# Mutating an antibody Fv against a putative quinol monooxygenase

The target is a putative quinol monooxygenase from the Klebsiella/Raoultella group.

Target sequence: MGMHVDLLVTLQPREDRVSELHESLLQLREASLAEPGCIDYRLGRAQSPCQKFYLSERWANEQALEKHEGMLHFIEGVQRIEACCLSVEIQKLVWSE

Starting Fv, with heavy (H:) and light (L:) chains each numbered sequentially: VH: EVKLLESGPGLVAPSESLSITCTISGFDMEDNSFSWIRQPPGKGLEWLGVITFNGNTYFNSLFKSRLSITRDNSKSQVFLEMDSLQTDDTAMYYCAKSLMYGRLHYWGQGTSVTVSS VL: EIVMTQSPKFMSTSIGDRVNITCKATQNIRKYVTWYQQKPGQSPQALIFLALIQTTGVPARFTGSGSGTDFTLTINNVKSEDLADYFCLQTYDDVHTFGSGTKLEIK

The predicted pose of the binder on its target:
């Protein structure tokens, strides 16, 4: 099997853009899950007073992720996310068993 | 409003050390990474290094033996240390916060450092 | 370490012109390039990231293209306020590398 690419994304919204960010992330998730190379795409929202959002993504391989990064829904989604956020951190990781 | 402000010594003698503090405001720096960049007078930008949210550091190989980057989240500060300065280390020094994909989105105004006797 | 070769070093142009600035990487870096504008006396500002995505608030006349090793920043309909230095930055590795820069002068 090829090596999966796992990403964890942490997003801090601008205070007045929380709902807009949430809607943008839901739209991005829907379009991303339709890609053949997308194995998983989960959206989470911190509970407590923290206003953070999280994405957990799994891509079939590096080529699948590269293709994703060229898609129109990715480009438009990233622009909306950038406009709504104070911070976005993306980590490649290996999940423990 | 996110702001980054560099504070440094201005003038440093050759062979001595440089310490610059970047103070962050309008933003909780706990989950964030910060980079240092410099620009010699009339020249291009030189990426020096980064400190990640969990304290890992990566440095430009040309400077790695002389650089240290540390952070104190409780003070909202990031620190640059550089040893054994020479006159060609004269530059404007910037701290910057990356946004997604390594883009340096928030920049400080810079602090000028001159290395001279 | 990845080297970014930027050209031209200098460009003199007229208002209304179209300008192309290029960066070439020493290896495949996919689309992990950010373009910066530095106006005189100012800190750099990001224009384009991931080779082609405009940063919020950047005029539409700034566009980016390329993938792999060859990348282009295009300025359409140059305006007087575009007088600046321009830099590419690769962020493919943990260690990042700037191109040498392009000084754009307006006639």
């Amino acid at each position: 099997m090829g090596m999966h690419v796992d990403l964890l994304v942490t997003l801090q919204p601008r205070e007045d853009r929380v709902s807009e960010l949430h809607e943008s992330l839901l739209q991005l998730r829907e379009a991303s899950l339709a890609e053949p190379g997308c194995i998983d795409y989960r959206l989470g929202r911190a509970q407590s007073p923290c206003q953070k959002f999280y994405l957990s993504e799994r891509w079939a391989n590096e080529q699948a992720l590269e293709k994703h990064e060229g898609m129109l829904h990715f480009i438009e989604g990233v622009q909306r996310i950038e406009a709504c956020c104070l911070s976005v951190e993306i980590q490649k990781l290996v999940w423990s068993e | 409003e996110v702001k980054l402000l560099e504070s440094g010594p201005g003038l440093v003698a050759p062979s001595e050390s440089l310490s610059i503090t970047c103070t962050i405001s309008g933003f909780d720096m706990e989950d964030n990474s910060f980079s240092w960049i410099r620009q010699p007078p009339g020249k291009g930008l030189e990426w020096l290094g980064v400190i990640t949210f969990n304290g890992n550091t990566y440095f430009n190989s040309l400077f790695k033996s002389r650089l240290s980057i540390t952070r104190d989240n409780s003070k909202s500060q990031v620190f640059l240390e550089m040893d054994s300065l020479q006159t060609d280390d004269t530059a404007m020094y910037y701290c910057a916060k990356s946004l997604m994909y390594g883009r340096l989105h928030y920049w400080g105004q810079g602090t000028s450092v001159t290395v001279s006797s | 370490e990845i080297v970014m070769t930027q050209s031209p070093k200098f460009m003199s142009t007229s208002i209304g012109d179209r300008v192309n600035i290029t960066c070439k990487a020493t290896q495949n870096i996919r689309k992990y390039v950010t373009w910066y504008q530095q106006k005189p006396g100012q800190s750099p500002q990001a224009l384009i990231f991931l080779a082609l995505i405009q940063t919020t608030g950047v005029p539409a006349r700034f566009t980016g293209s390329g993938s792999g090793t060859d990348f282009t920043l295009t300025i359409n309909n140059v305006k007087s306020e575009d007088l600046a230095d321009y830099f590419c930055l690769q962020t493919y590795d943990d260690v990042h590398t700037f191109g040498s820069g392009t000084k754009l002068e307006i006639k």

All structures and binding effects described here are computational predictions, not laboratory measurements.

1. When you put H:S33->Y into the starting design, predicted affinity falls sharply. This CDR-H1 residue keeps its backbone hydrogen bond to target E89, and the new ring rests against that glutamate. Elsewhere, L:T56 loses its hydrogen bonds to target E82, so the extra bulk may shift how the Fv sits. The starting sequence remains the working design.

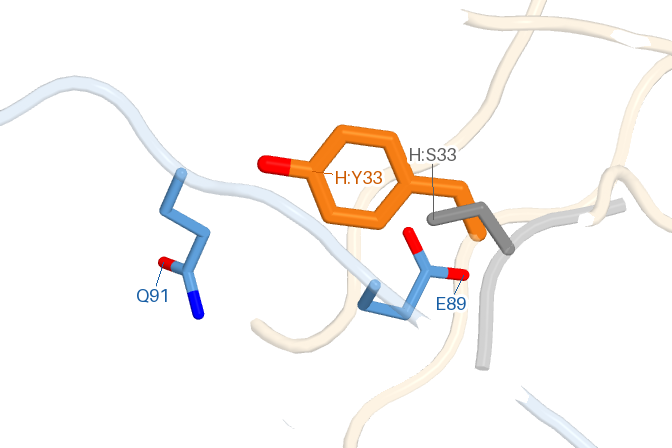
H:S33->Y near target E89 and Q91, with the old side chain gray, the new one orange and target residues blue. Only one of the repeated predictions is pictured each time, with dashes for its possible hydrogen bonds; some don't hold up in repeat predictions, and the text doesn't count them.

2. Think of H:F27->L with H:M100->F as a predicted downgrade to binding. In CDR-H1, leucine only grazes target L86, where phenylalanine made firm contact. In CDR-H3, the new ring keeps methionine's contacts with target V78, I81, E82 and V88 and adds I90. Either the lost packing or the stiffer side chain could be responsible, and both mutations are dropped.

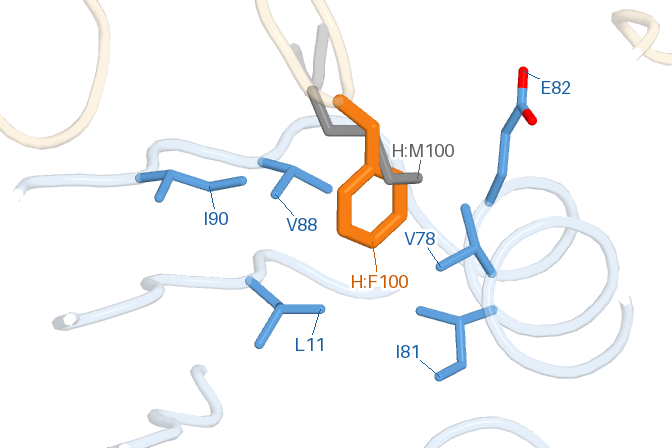
H:M100->F among target L11, V78, I81, E82, V88 and I90.

3. A change is made in CDR-L2: L:L50->D. The predicted outcome for binding is a steep decline. Leucine lies against target F74, but the mutant cannot be placed on the target with confidence, so its contacts are unknown. A short, charged side chain is probably a poor partner for that nonpolar ring.

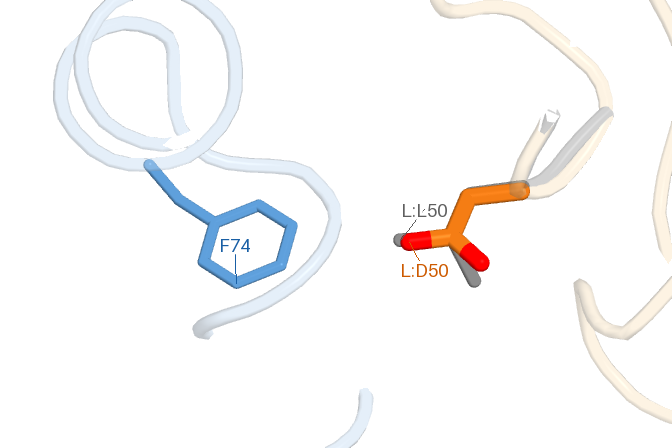
L:L50->D beside target F74, with the mutant overlaid on the earlier design's pose.

4. Against the working design, H:Y101->V is expected to lose heavily on binding. The CDR-H3 tyrosine spans target F74, in a helix, and I90, in a strand, whereas valine just brushes I90. Neighboring H:M100 also loses contact with target I81 and E82. Valine is hydrophobic but seems too short to bridge this gap.

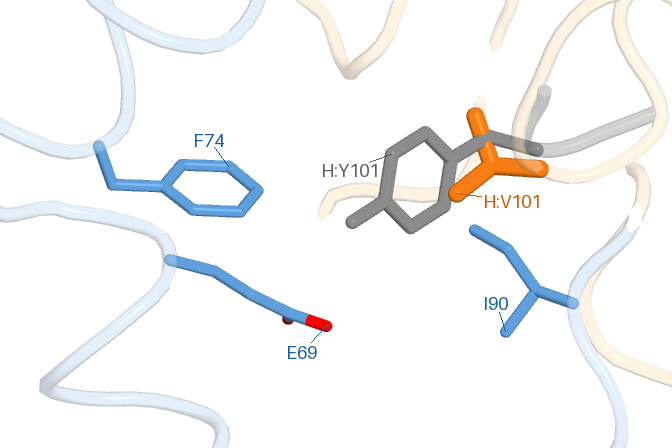
H:Y101->V with target E69, F74 and I90.

5. H:F53->L leaves the Fv about as good a binder in the prediction. Leucine leans on target Q91 just as phenylalanine does, suggesting that this CDR-H2 contact does not require an aromatic ring. The working design keeps phenylalanine.

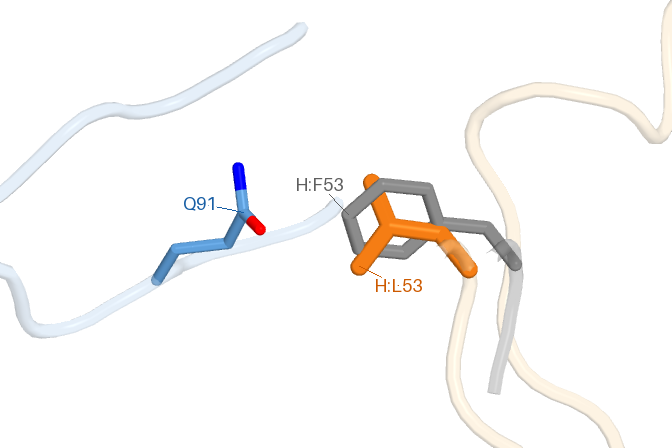
H:F53->L beside target Q91.

6. When you put H:H105->K into CDR-H3, predicted affinity roughly holds. Histidine only skims target E82, while lysine brings a positive charge near the similarly charged target R14. H:L99 also gains contact with target C85. Any repulsion appears to be mild or offset, and the mutation is not kept.

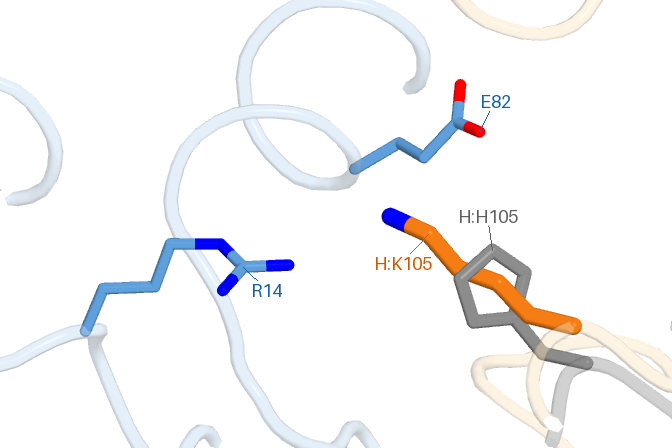
H:H105->K near target R14 and E82.

7. Think of H:S33->Y with H:Y101->E as a major downgrade to predicted binding. The original residues provide a backbone hydrogen bond to target E89 and ring contacts with target F74 and I90, but the mutant yields no reliable placement to compare. Glutamate plausibly suits that nonpolar patch poorly. However, H:S33->Y is already harmful alone, so glutamate's share is unclear.

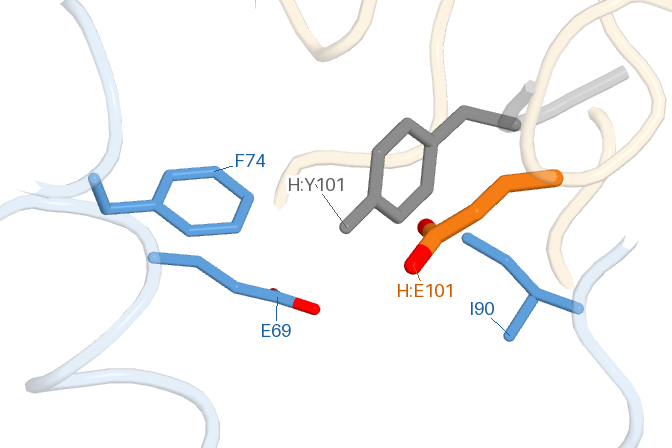
H:Y101->E with target E69, F74 and I90.

8. CDR-L2 receives the mutation L:T55->V, and the computed outcome for binding is an improvement. Valine keeps threonine's branched shape while replacing its hydroxyl with a methyl group. Both make only glancing contact with target E82, so the contacts do not explain the gain. L:V55 joins the working design.

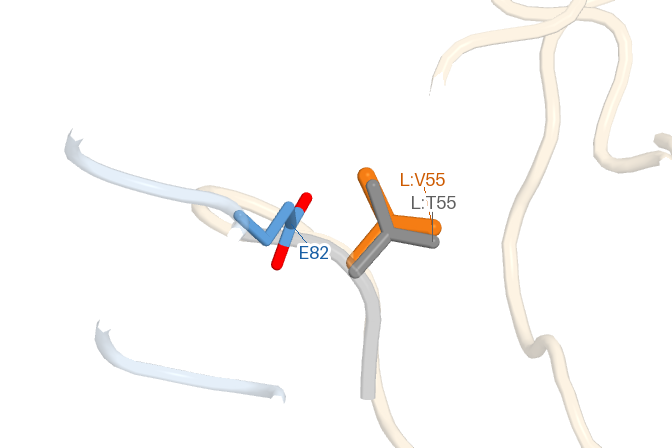
L:T55->V near target E82.

9. Against this new working design, L:L50->V is predicted to lose on binding by a wide margin. Valine is one carbon smaller and hardly reaches target F74, which leucine sits snugly against. Together with the aspartate mutant, this suggests that the position needs reach as well as nonpolar character.

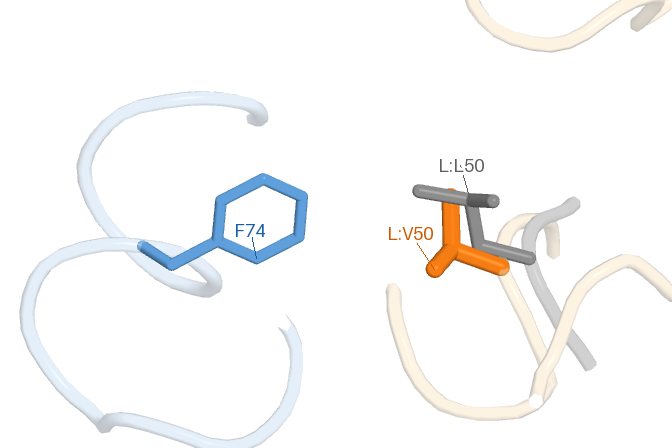
L:L50->V beside target F74.

10. L:F49->L with L:I53->V leaves the Fv a weaker predicted binder. Framework position L:49 still meets target E82, and CDR-L2 position L:53 still meets target I75 and Q79, but both let go of V78. L:T56 also loses a hydrogen bond to target E82. The smaller side chains probably cover this helix less well, though their effects cannot be separated.

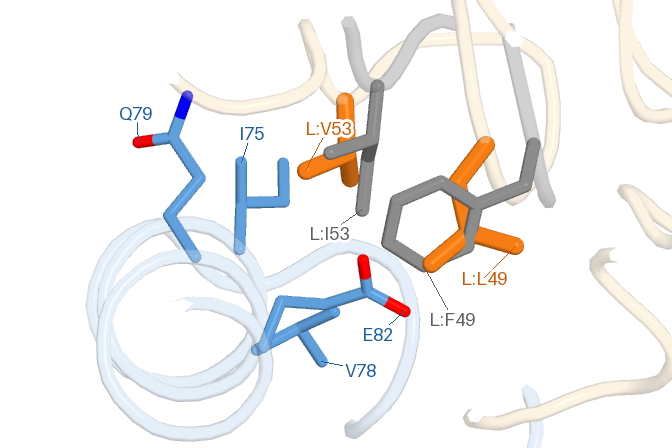
L:F49->L and L:I53->V with target I75, V78, Q79 and E82.

11. When you put H:H105->K into the design that now carries L:V55, predicted affinity again stays about level. Histidine has no consistent target contact here, and lysine once more approaches target R14. New contacts from H:F27 to target S87 and from H:L99 to target C85 bring no net benefit, so histidine stays.

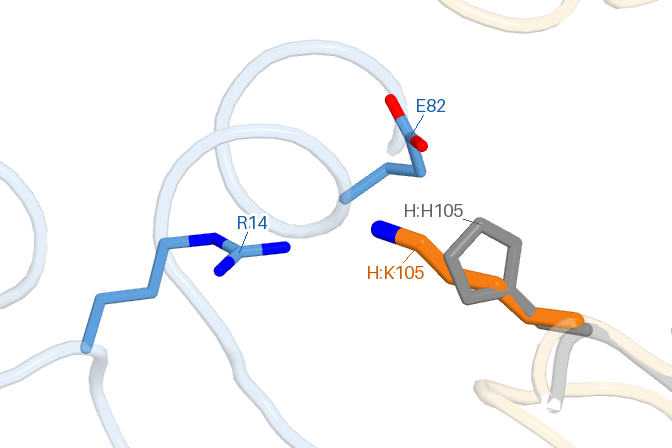
H:H105->K alongside target R14 and E82.

12. Think of H:D28->S with H:F53->Y as a large downgrade to modelled binding. CDR-H1 position H:28 only brushes target Q12 either way. The tyrosine keeps contact with target Q91 and adds a hydrogen bond to it, but H:L99 loses its backbone-to-backbone hydrogen bond with target V88. That loss may outweigh the new contacts, though neither mutation can be singled out.

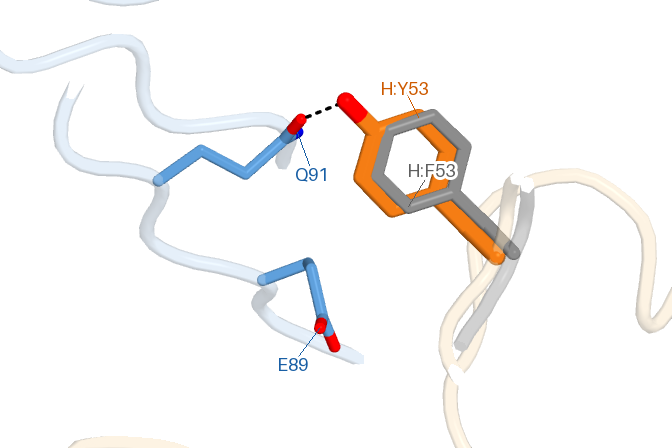
H:F53->Y near target E89 and Q91.

13. A change is made in CDR-H3: H:M100->Y. The result is a sharp decline in predicted binding. Tyrosine retains contact with target V78, E82 and V88 and reaches I90. Meanwhile, H:L99 loses its backbone bond to target V88, and L:I53 comes away from target V78. As in mutant 2, a rigid ring may fit between helix and strand less well than flexible methionine, despite touching more.

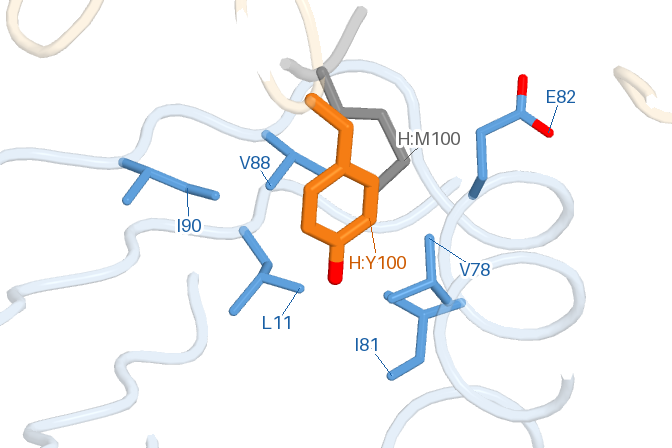
H:M100->Y among target L11, V78, I81, E82, V88 and I90.

14. Against the working design, L:R30->L is expected to lose badly on binding. The CDR-L1 arginine forms salt bridges with target E62 and E69 and lies along E66. Leucine keeps only the E66 contact, and hydrogen bonds from H:L99 to target V88 and from L:T56 to target E82 also disappear. This acidic stretch of helix appears to favor a positive partner.

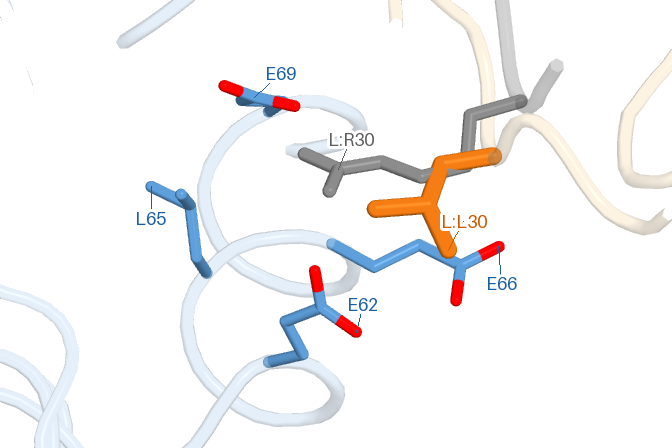
L:R30->L with target E62, L65, E66 and E69.

15. H:Y101->R with L:V55->Q leaves the Fv a much weaker binder in the prediction. Arginine trades the ring's contacts with target F74 and I90 for a salt bridge to E69, while sitting near the positive K92. L:R30 loses its own bridge to target E69, and H:L99 loses its backbone bond to target V88. The glutamine makes no stable target contact and removes the favorable valine, so both mutations may contribute.

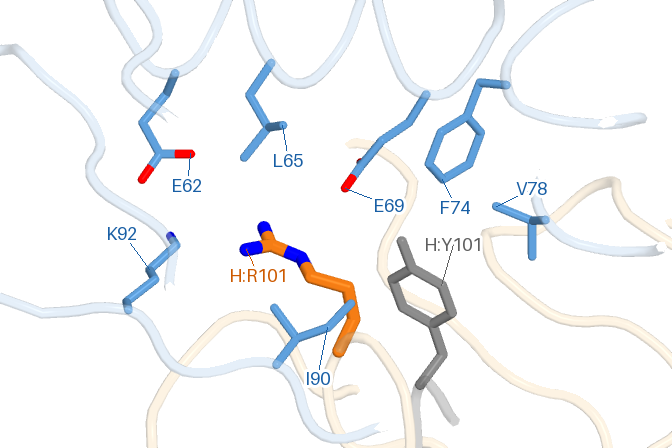
H:Y101->R among target residues including E69, F74, I90 and K92.

16. When you put H:T52->R into CDR-H2, predicted affinity rises. Neither residue contacts the target consistently in this comparison, although H:F27 gains contact with target L86. A long, positive side chain could suit the target's acidic surface, but these contacts do not establish the cause. H:R52 enters the working design.

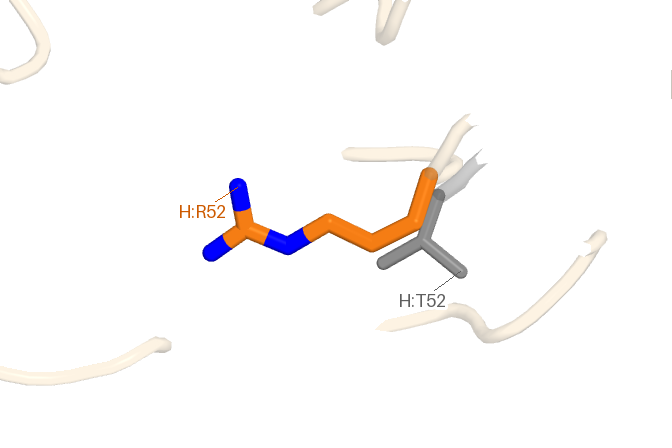
H:T52->R, with no target residue close enough to be drawn.

17. Think of H:R103->Y with L:K31->R as an upgrade to predicted binding. In CDR-H3, tyrosine stays against target E82 and replaces the salt bridge with a hydrogen bond. In CDR-L1, lysine grazes target G70, and arginine grazes both E69 and G70. L:T56 gains a backbone hydrogen bond to target E82, while H:D31 loses packing against target K52. Neither mutation is tested alone, so the credit belongs to the pair, and both are kept.

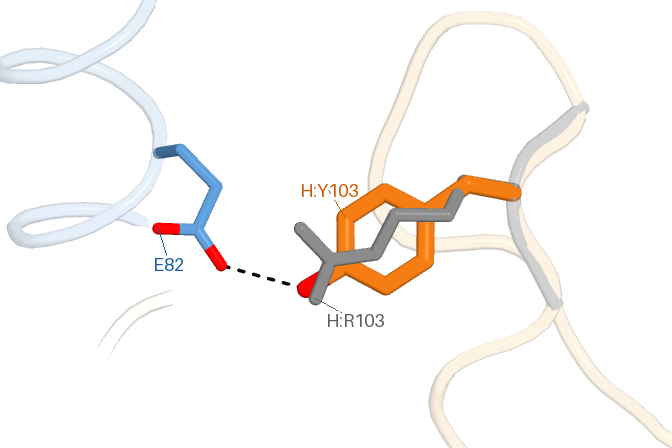
H:R103->Y beside target E82.

The best design carries H:T52->R, H:R103->Y, L:K31->R and L:T55->V. It is predicted to bind far better than the starting Fv, and its interface is modelled with confidence.

Final sequence: VH: EVKLLESGPGLVAPSESLSITCTISGFDMEDNSFSWIRQPPGKGLEWLGVIRFNGNTYFNSLFKSRLSITRDNSKSQVFLEMDSLQTDDTAMYYCAKSLMYGYLHYWGQGTSVTVSS VL: EIVMTQSPKFMSTSIGDRVNITCKATQNIRRYVTWYQQKPGQSPQALIFLALIQVTGVPARFTGSGSGTDFTLTINNVKSEDLADYFCLQTYDDVHTFGSGTKLEIK

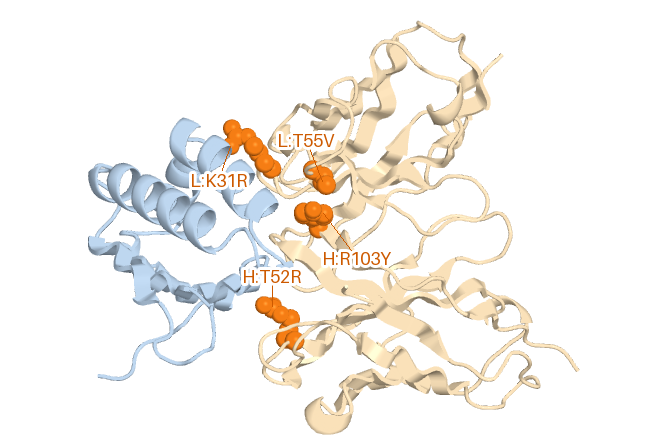
The whole final complex, with the target pale blue, the binder pale orange and side chains that differ from the start as orange spheres.

What does this target want from a binder? The predictions favor well-fitted hydrophobic cover over target F74, I75, V78 and I90. That means a large ring at H:101, flexible methionine at H:100 and leucine's reach at L:50, supported by L:F49, L:L52 and L:I53.

Along the target's strand, they favor keeping H:F27 against L86, the hydrogen bonds from H:N32 and H:K97 to S87, and a small H:S33 at E89. The backbone bond from H:L99 to target V88 also looks worth protecting, since several of the poorest mutants lose it. H:53 accepts either phenylalanine or leucine against target Q91.

For the target's glutamates, the predictions favor positive or hydrogen-bonding partners. L:R30 serves the patch of E62, E66 and E69, while H:Y103 and L:T56 bond to E82. In the final model, H:R52 forms a salt bridge with target E89 and a hydrogen bond to the I90 backbone, though neither is evident when it is first introduced. Valine is preferred at L:55 for reasons the contacts leave open.

The predictions argue against shortening or charging the side chains that cover target F74, removing the positive charge at L:30, or placing bulky rings at H:33 and H:100, even where those rings add a local contact.